# Side-chain swaps in a minibinder against a DUF3301 domain-containing protein

A strand-borne arginine stood out in the target site, offering a positive charge beside a largely nonpolar helix. The target was a DUF3301 domain-containing protein from unclassified Gammaproteobacteria, and the binder was a 69-residue minibinder. All structures and binding effects described here, however plausible, were computed rather than measured.

Target sequence: MSGYELALLGGLALLVWYVWDGMRAKERARTAGRRACERADVQFLDDSVVRDKLRLRRASSGRVELCRNFAFEFTSDGERRYRGHVTLCGGQITDLYMEPYRVSSVESPWAGGG

Starting binder sequence: PPPPSEARRLFLSIIARITRPVLAYILNDAEARRRYGGDDDDDVDEFAIRIALINLRLIEIILENDENQ

The binder's two helices lay against the target helix spanning Tyr4 to Met23, while the end of helix 1 and the following loop reached the strand bearing target Val50 and Arg51. Each candidate carried one or more binder swaps and was compared with the incumbent, the best design up to that point.

## Val22→Leu

The Val22→Leu mutant showed enhanced predicted binding and became the incumbent. Valine, in helix 1, had touched only target Leu15; leucine kept that contact and extended to target Val16 and Val19. The longer aliphatic side chain probably covered this nonpolar patch more completely.

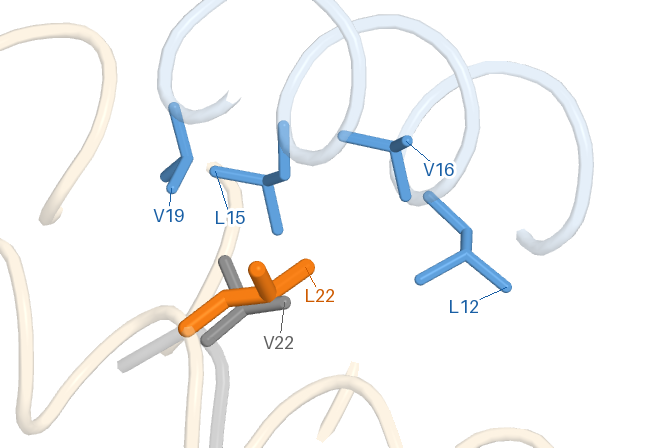
Val22→Leu near target Leu15, Val16 and Val19, with the old side chain in gray, the new one in orange and target residues in blue. Dashes in these pictures mark polar contacts in a single prediction; the text counts only contacts that most of the models share.

## Val44→Ala

When Val44→Ala was introduced, the modelled complex was tighter, and the swap was carried forward. Both residues, early in helix 2, rested against target Tyr18 and Leu54, so the contacts did not explain the gain. Alanine's smaller size or greater helix propensity may have helped.

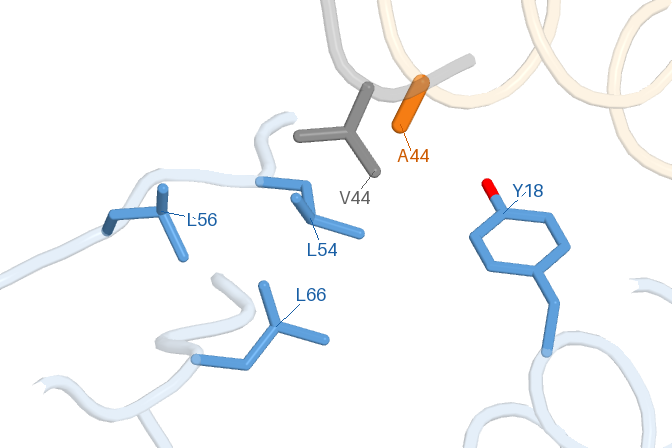
Val44→Ala beside target Tyr18 and Leu54.

## Arg33→Leu + Asp45→Val

Predicted affinity after Arg33→Leu + Asp45→Val stood far below that of the incumbent, which was retained. Arg33 in helix 1 had lain along target Val50, Arg51 and Asp52, despite sharing the charge of Arg51. Asp45 in helix 2 had hydrogen-bonded to target Tyr18 and formed a salt bridge with target Arg51. The candidate could not be placed reliably on the target. Neither aliphatic replacement could supply such polar interactions, but their separate effects were unresolved.

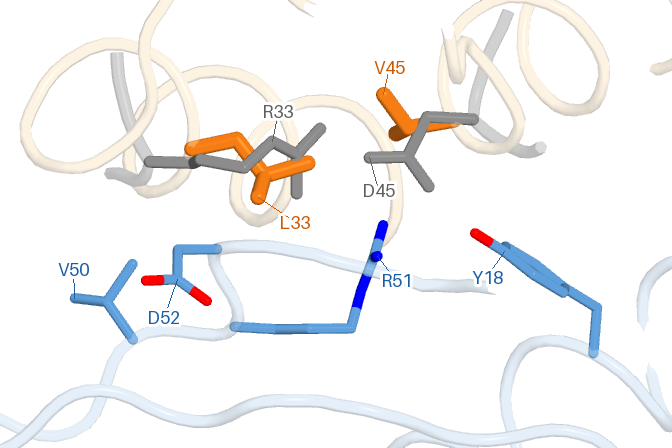
Arg33→Leu + Asp45→Val laid onto the earlier design's pose, near target Tyr18, Val50, Arg51 and Asp52.

## Leu22→Phe + Asp45→Arg

In brief, the prediction for Leu22→Phe + Asp45→Arg was much worse, and the pair was discarded. No dependable binding geometry emerged. Phenylalanine may have crowded the patch that leucine covered on target Leu15, Val16 and Val19, while arginine put a positive charge where aspartate had paired with target Arg51. Either swap could have been responsible.

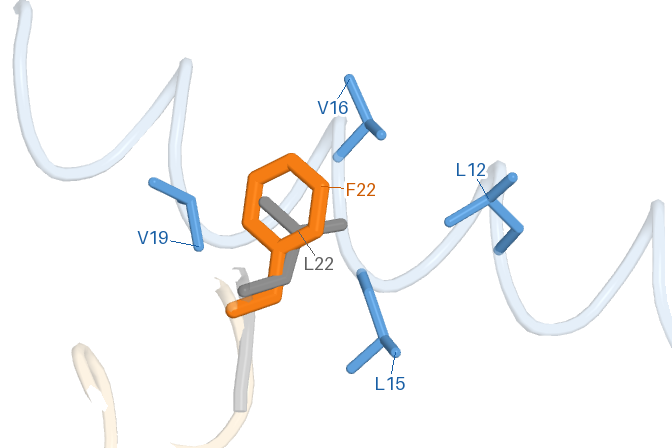
The Leu22→Phe swap near target Leu15, Val16 and Val19.

## Tyr36→Ser + Gly38→Leu

The Tyr36→Ser + Gly38→Leu mutant had enhanced computed binding and replaced the incumbent. Tyr36, at the end of helix 1, had contacted target Val50, Ala71 and Arg83, hydrogen-bonding to the last. Serine gave up that packing but had a backbone hydrogen bond to Arg83. In the loop, Gly38 had made no lasting contact, whereas leucine settled against target Val50 and Asp52. The pair may have redistributed packing favorably along the strand, although neither swap was tested alone.

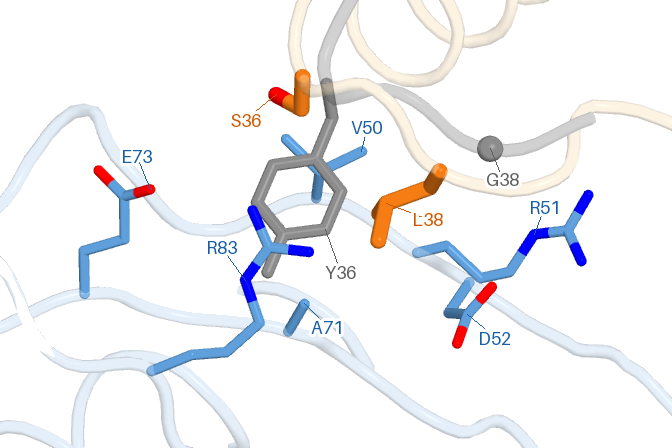
Tyr36→Ser + Gly38→Leu near target Val50, Asp52, Ala71 and Arg83.

## Ile26→Trp

With Ile26→Trp, the complex was predicted to be far weaker, and isoleucine was kept. This helix 1 residue had fitted against target Tyr18 and Val19, and the tryptophan candidate had no well-defined placement. The indole was probably too bulky for the space between the helices.

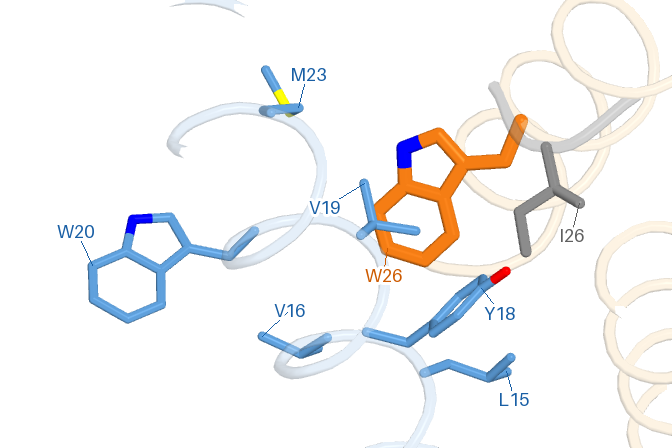
Ile26→Trp laid onto the earlier design's pose, near target Tyr18 and Val19.

## Leu58→Ile + Glu67→Asp

Expected affinity after Leu58→Ile + Glu67→Asp was about level with that of the incumbent, which stayed. In helix 2, isoleucine met target Leu8 as leucine had, and neither acidic residue at position 67 engaged the target steadily. Both swaps conserved side-chain chemistry, consistent with the similar result.

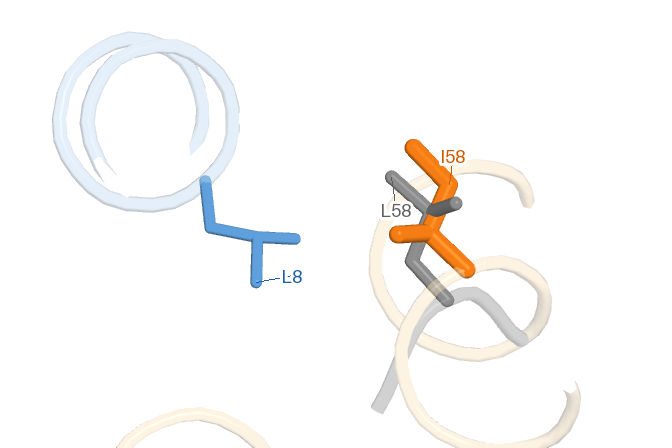
The Leu58→Ile swap beside target Leu8.

## Ile51→Phe

The computed verdict on Ile51→Phe was unfavorable, and it was not adopted. Isoleucine in helix 2 had nestled against target Gly11, Leu14 and Leu15; phenylalanine retained only Gly11. Binder Ala44 also lost target Leu54, binder Ala52 lost target Leu15, and binder Asn55 lost its hydrogen bond to the backbone of target Leu8. These dispersed losses suggested that the ring had levered helix 2 away from its close fit.

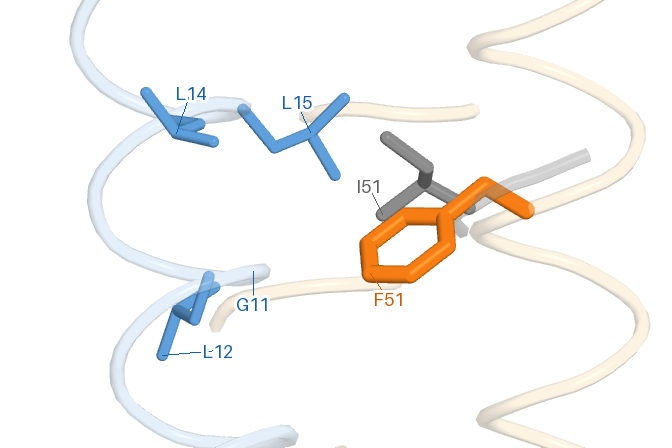
Ile51→Phe near target Gly11, Leu14 and Leu15.

## Ala32→Gly

The Ala32→Gly mutant roughly preserved predicted binding, leaving the incumbent in place. Both residues, in helix 1, only grazed target Val50, so the alanine methyl group apparently contributed little.

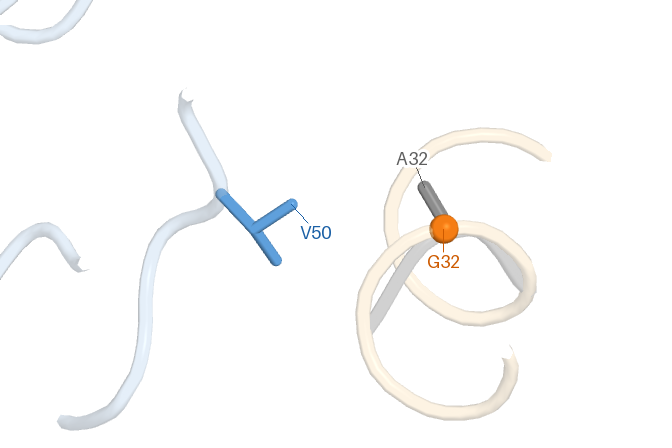
Ala32→Gly beside target Val50.

## Ile59→Met

When Ile59→Met was introduced, the modelled complex was weaker, and the candidate was set aside. Both side chains contacted target Leu8 from helix 2, and binder Arg8 even gained a salt bridge with target Glu5. The contacts therefore did not account for the decline. Flexible methionine may have fitted less snugly than branched isoleucine.

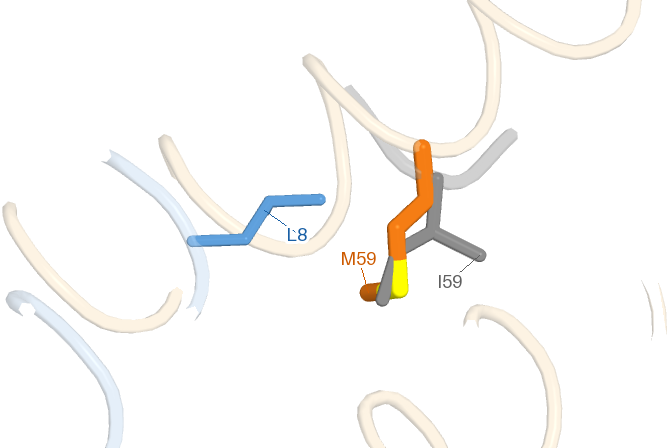
Ile59→Met beside target Leu8.

## Phe11→Ile + Ser36→Thr

Predicted affinity after Phe11→Ile + Ser36→Thr fell below that of the incumbent, and neither swap was kept. Phe11, early in helix 1, had leaned on target Glu5 and Leu9, whereas isoleucine made no persistent contact. Threonine maintained the backbone hydrogen bond to target Arg83, although its β-branching is generally less suited to a helix. The comparison could not assign the decline to either position.

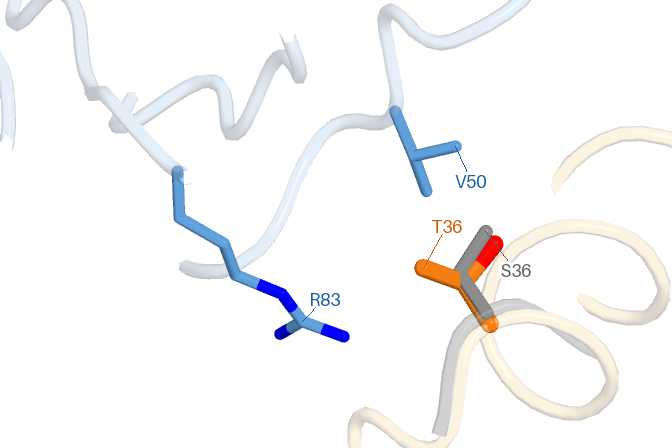
The Ser36→Thr swap near target Val50 and Arg83.

## Arg33→Tyr

In short, Arg33→Tyr was predicted to be much worse, and arginine was retained. It had stretched across target Val50, Arg51 and Asp52 and hydrogen-bonded to the Arg51 backbone. With tyrosine, the binder's position became uncertain. Arginine's reach and hydrogen-bond donors apparently outweighed any repulsion from target Arg51, a reading also compatible with the earlier candidate containing Leu33.

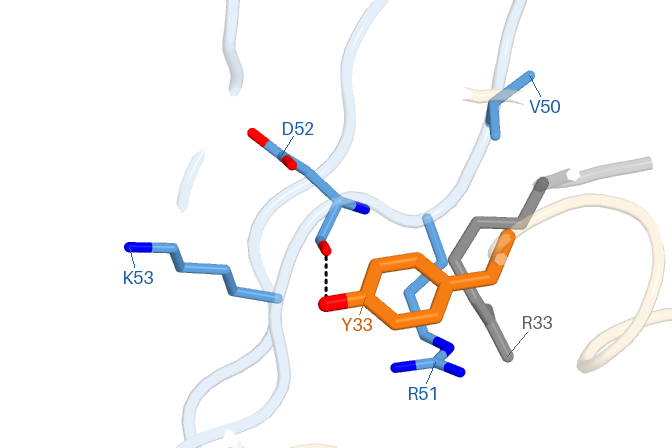
Arg33→Tyr near target Val50, Arg51 and Asp52.

## Tyr25→Gln

For the Tyr25→Gln mutant, computed binding was essentially preserved, and the incumbent stood. Tyrosine in helix 1 had covered target Val19 and Met23, while glutamine reached only Val19. Binder Asp29 also lost its salt bridge with target Lys26. These interactions appeared to be dispensable, perhaps because they lay at the edge of the interface.

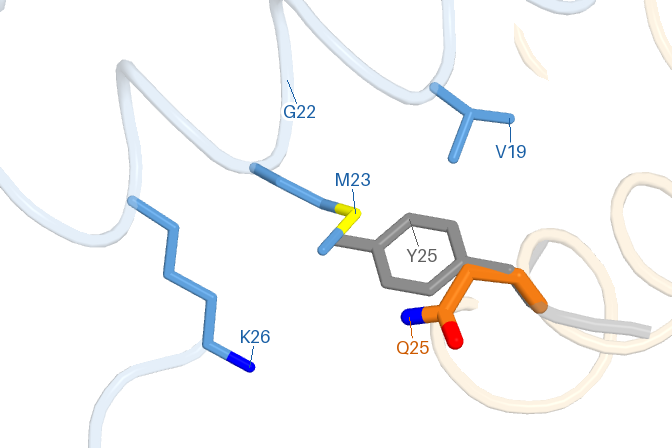
Tyr25→Gln near target Val19, Met23 and Lys26.

## Asp42→Gln

Introducing Asp42→Gln gave a weaker predicted complex, so aspartate remained. This loop residue had formed a salt bridge with target Arg51, whereas neutral glutamine found no stable partner on the target. Polarity without negative charge was apparently insufficient here.

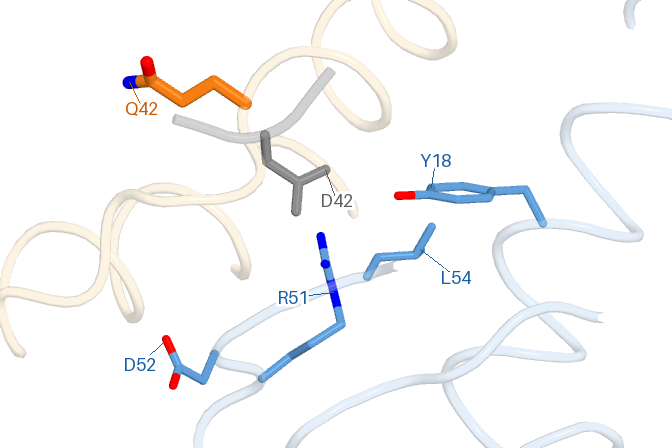
Asp42→Gln near target Tyr18, Arg51 and Asp52.

## Asp40→Pro

Modelled affinity after Asp40→Pro stood above that of the incumbent, and this candidate took its place. Neither residue touched the target consistently, so contacts offered no explanation. Proline may have stiffened the loop carrying binder Leu38 and Asp42, or eased repulsion within its run of aspartates.

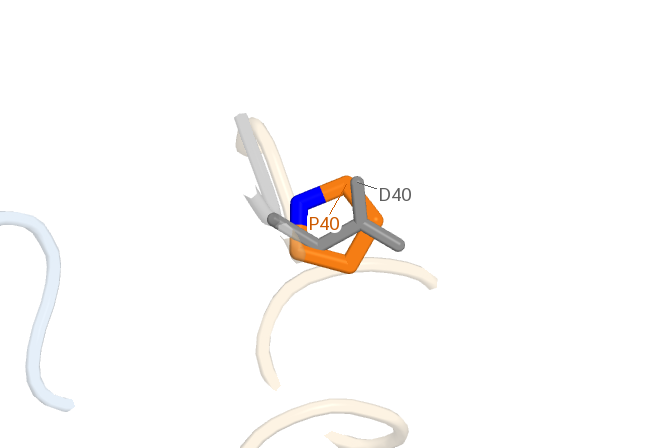
Asp40→Pro, with no target residue close enough to be drawn.

## Phe11→Glu

The prediction for Phe11→Glu was, in a word, neutral, and the swap was not carried forward. Glutamate gave up the packing on target Glu5 and Leu9 and placed a like charge near Glu5, with no clear penalty. The aromatic contact thus seemed unnecessary. This cast some suspicion on Ser36→Thr in the earlier pair, without excluding an effect specific to Ile11.

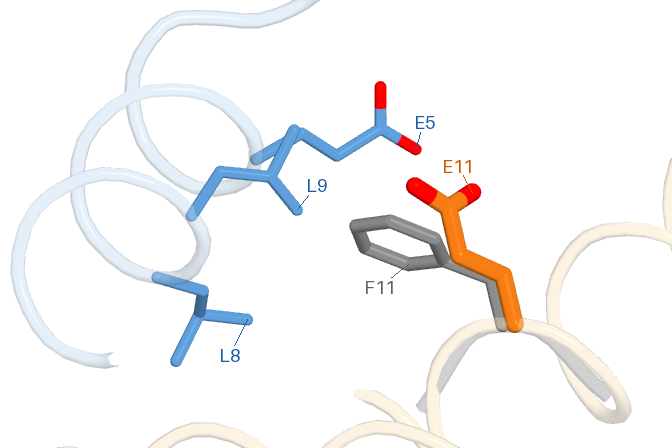
Phe11→Glu near target Glu5, Leu8 and Leu9.

## Ala7→Glu + Ile62→Leu

The Ala7→Glu + Ile62→Leu mutant left expected binding about the same, and the incumbent was unchanged. Position 7 in helix 1 had no sustained target contact with either residue. Late in helix 2, leucine lay against target Tyr4 as isoleucine had, suggesting that either aliphatic shape suited the ring.

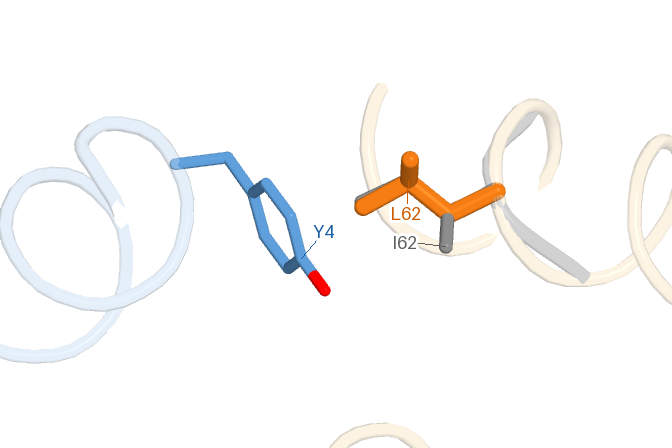
The Ile62→Leu swap beside target Tyr4.

## Ile54→Arg

When Ile54→Arg was introduced, the computed complex was little different, and the swap was not taken up. Neither side chain at this helix 2 position engaged the target steadily, which probably explained the tolerance of a new charge.

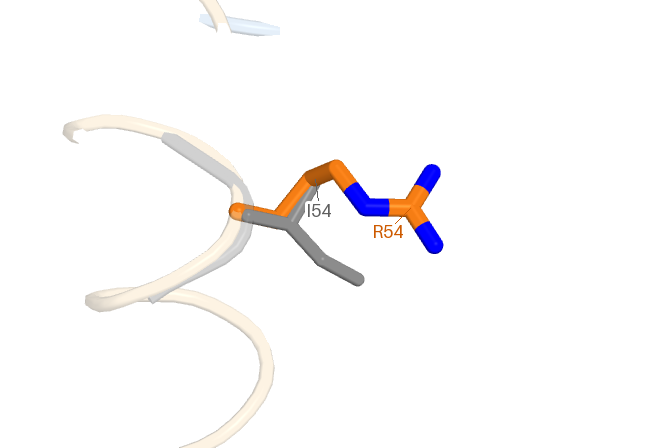
Ile54→Arg, with no target residue near enough to be shown.

## Final design

The best design combined Val22→Leu + Tyr36→Ser + Gly38→Leu + Asp40→Pro + Val44→Ala. It was predicted to bind far better than the starting design, and its interface was modelled with confidence.

Final binder sequence: PPPPSEARRLFLSIIARITRPLLAYILNDAEARRRSGLDPDDDADEFAIRIALINLRLIEIILENDENQ

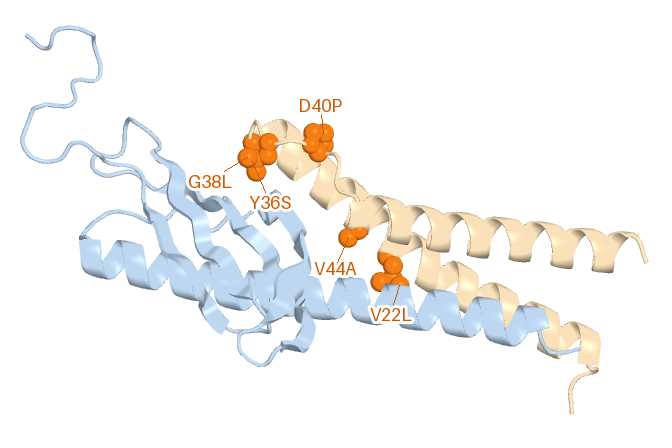
The whole final complex, with the target in pale blue, the binder in pale orange and side chains that differ from the start as orange spheres.

## What the predictions favored

Along the target helix, the predictions favored closely fitted aliphatic side chains: binder Leu22 on target Leu15, Val16 and Val19; binder Ile26 on target Tyr18 and Val19; binder Ile51 on target Gly11, Leu14 and Leu15; and binder Ile59 on target Leu8. Beside target Tyr18 and Leu54, alanine was preferred to valine at binder position 44.

Around target Arg51, they favored binder Arg33 along the strand and a negative charge at binder position 42. Binder Asp45 linked target Tyr18 and Arg51 and appeared worth keeping, although it was replaced only in combination. Binder Ser36 and Leu38 were favored as a pair, as was proline at loop position 40. Binder positions 11, 25, 32 and 54 tolerated the single swaps tried.

The changes to avoid, according to the predictions, were bulky aromatics at binder positions 26 and 51, methionine at 59, replacement of Arg33, and loss of the acidic partners of target Arg51.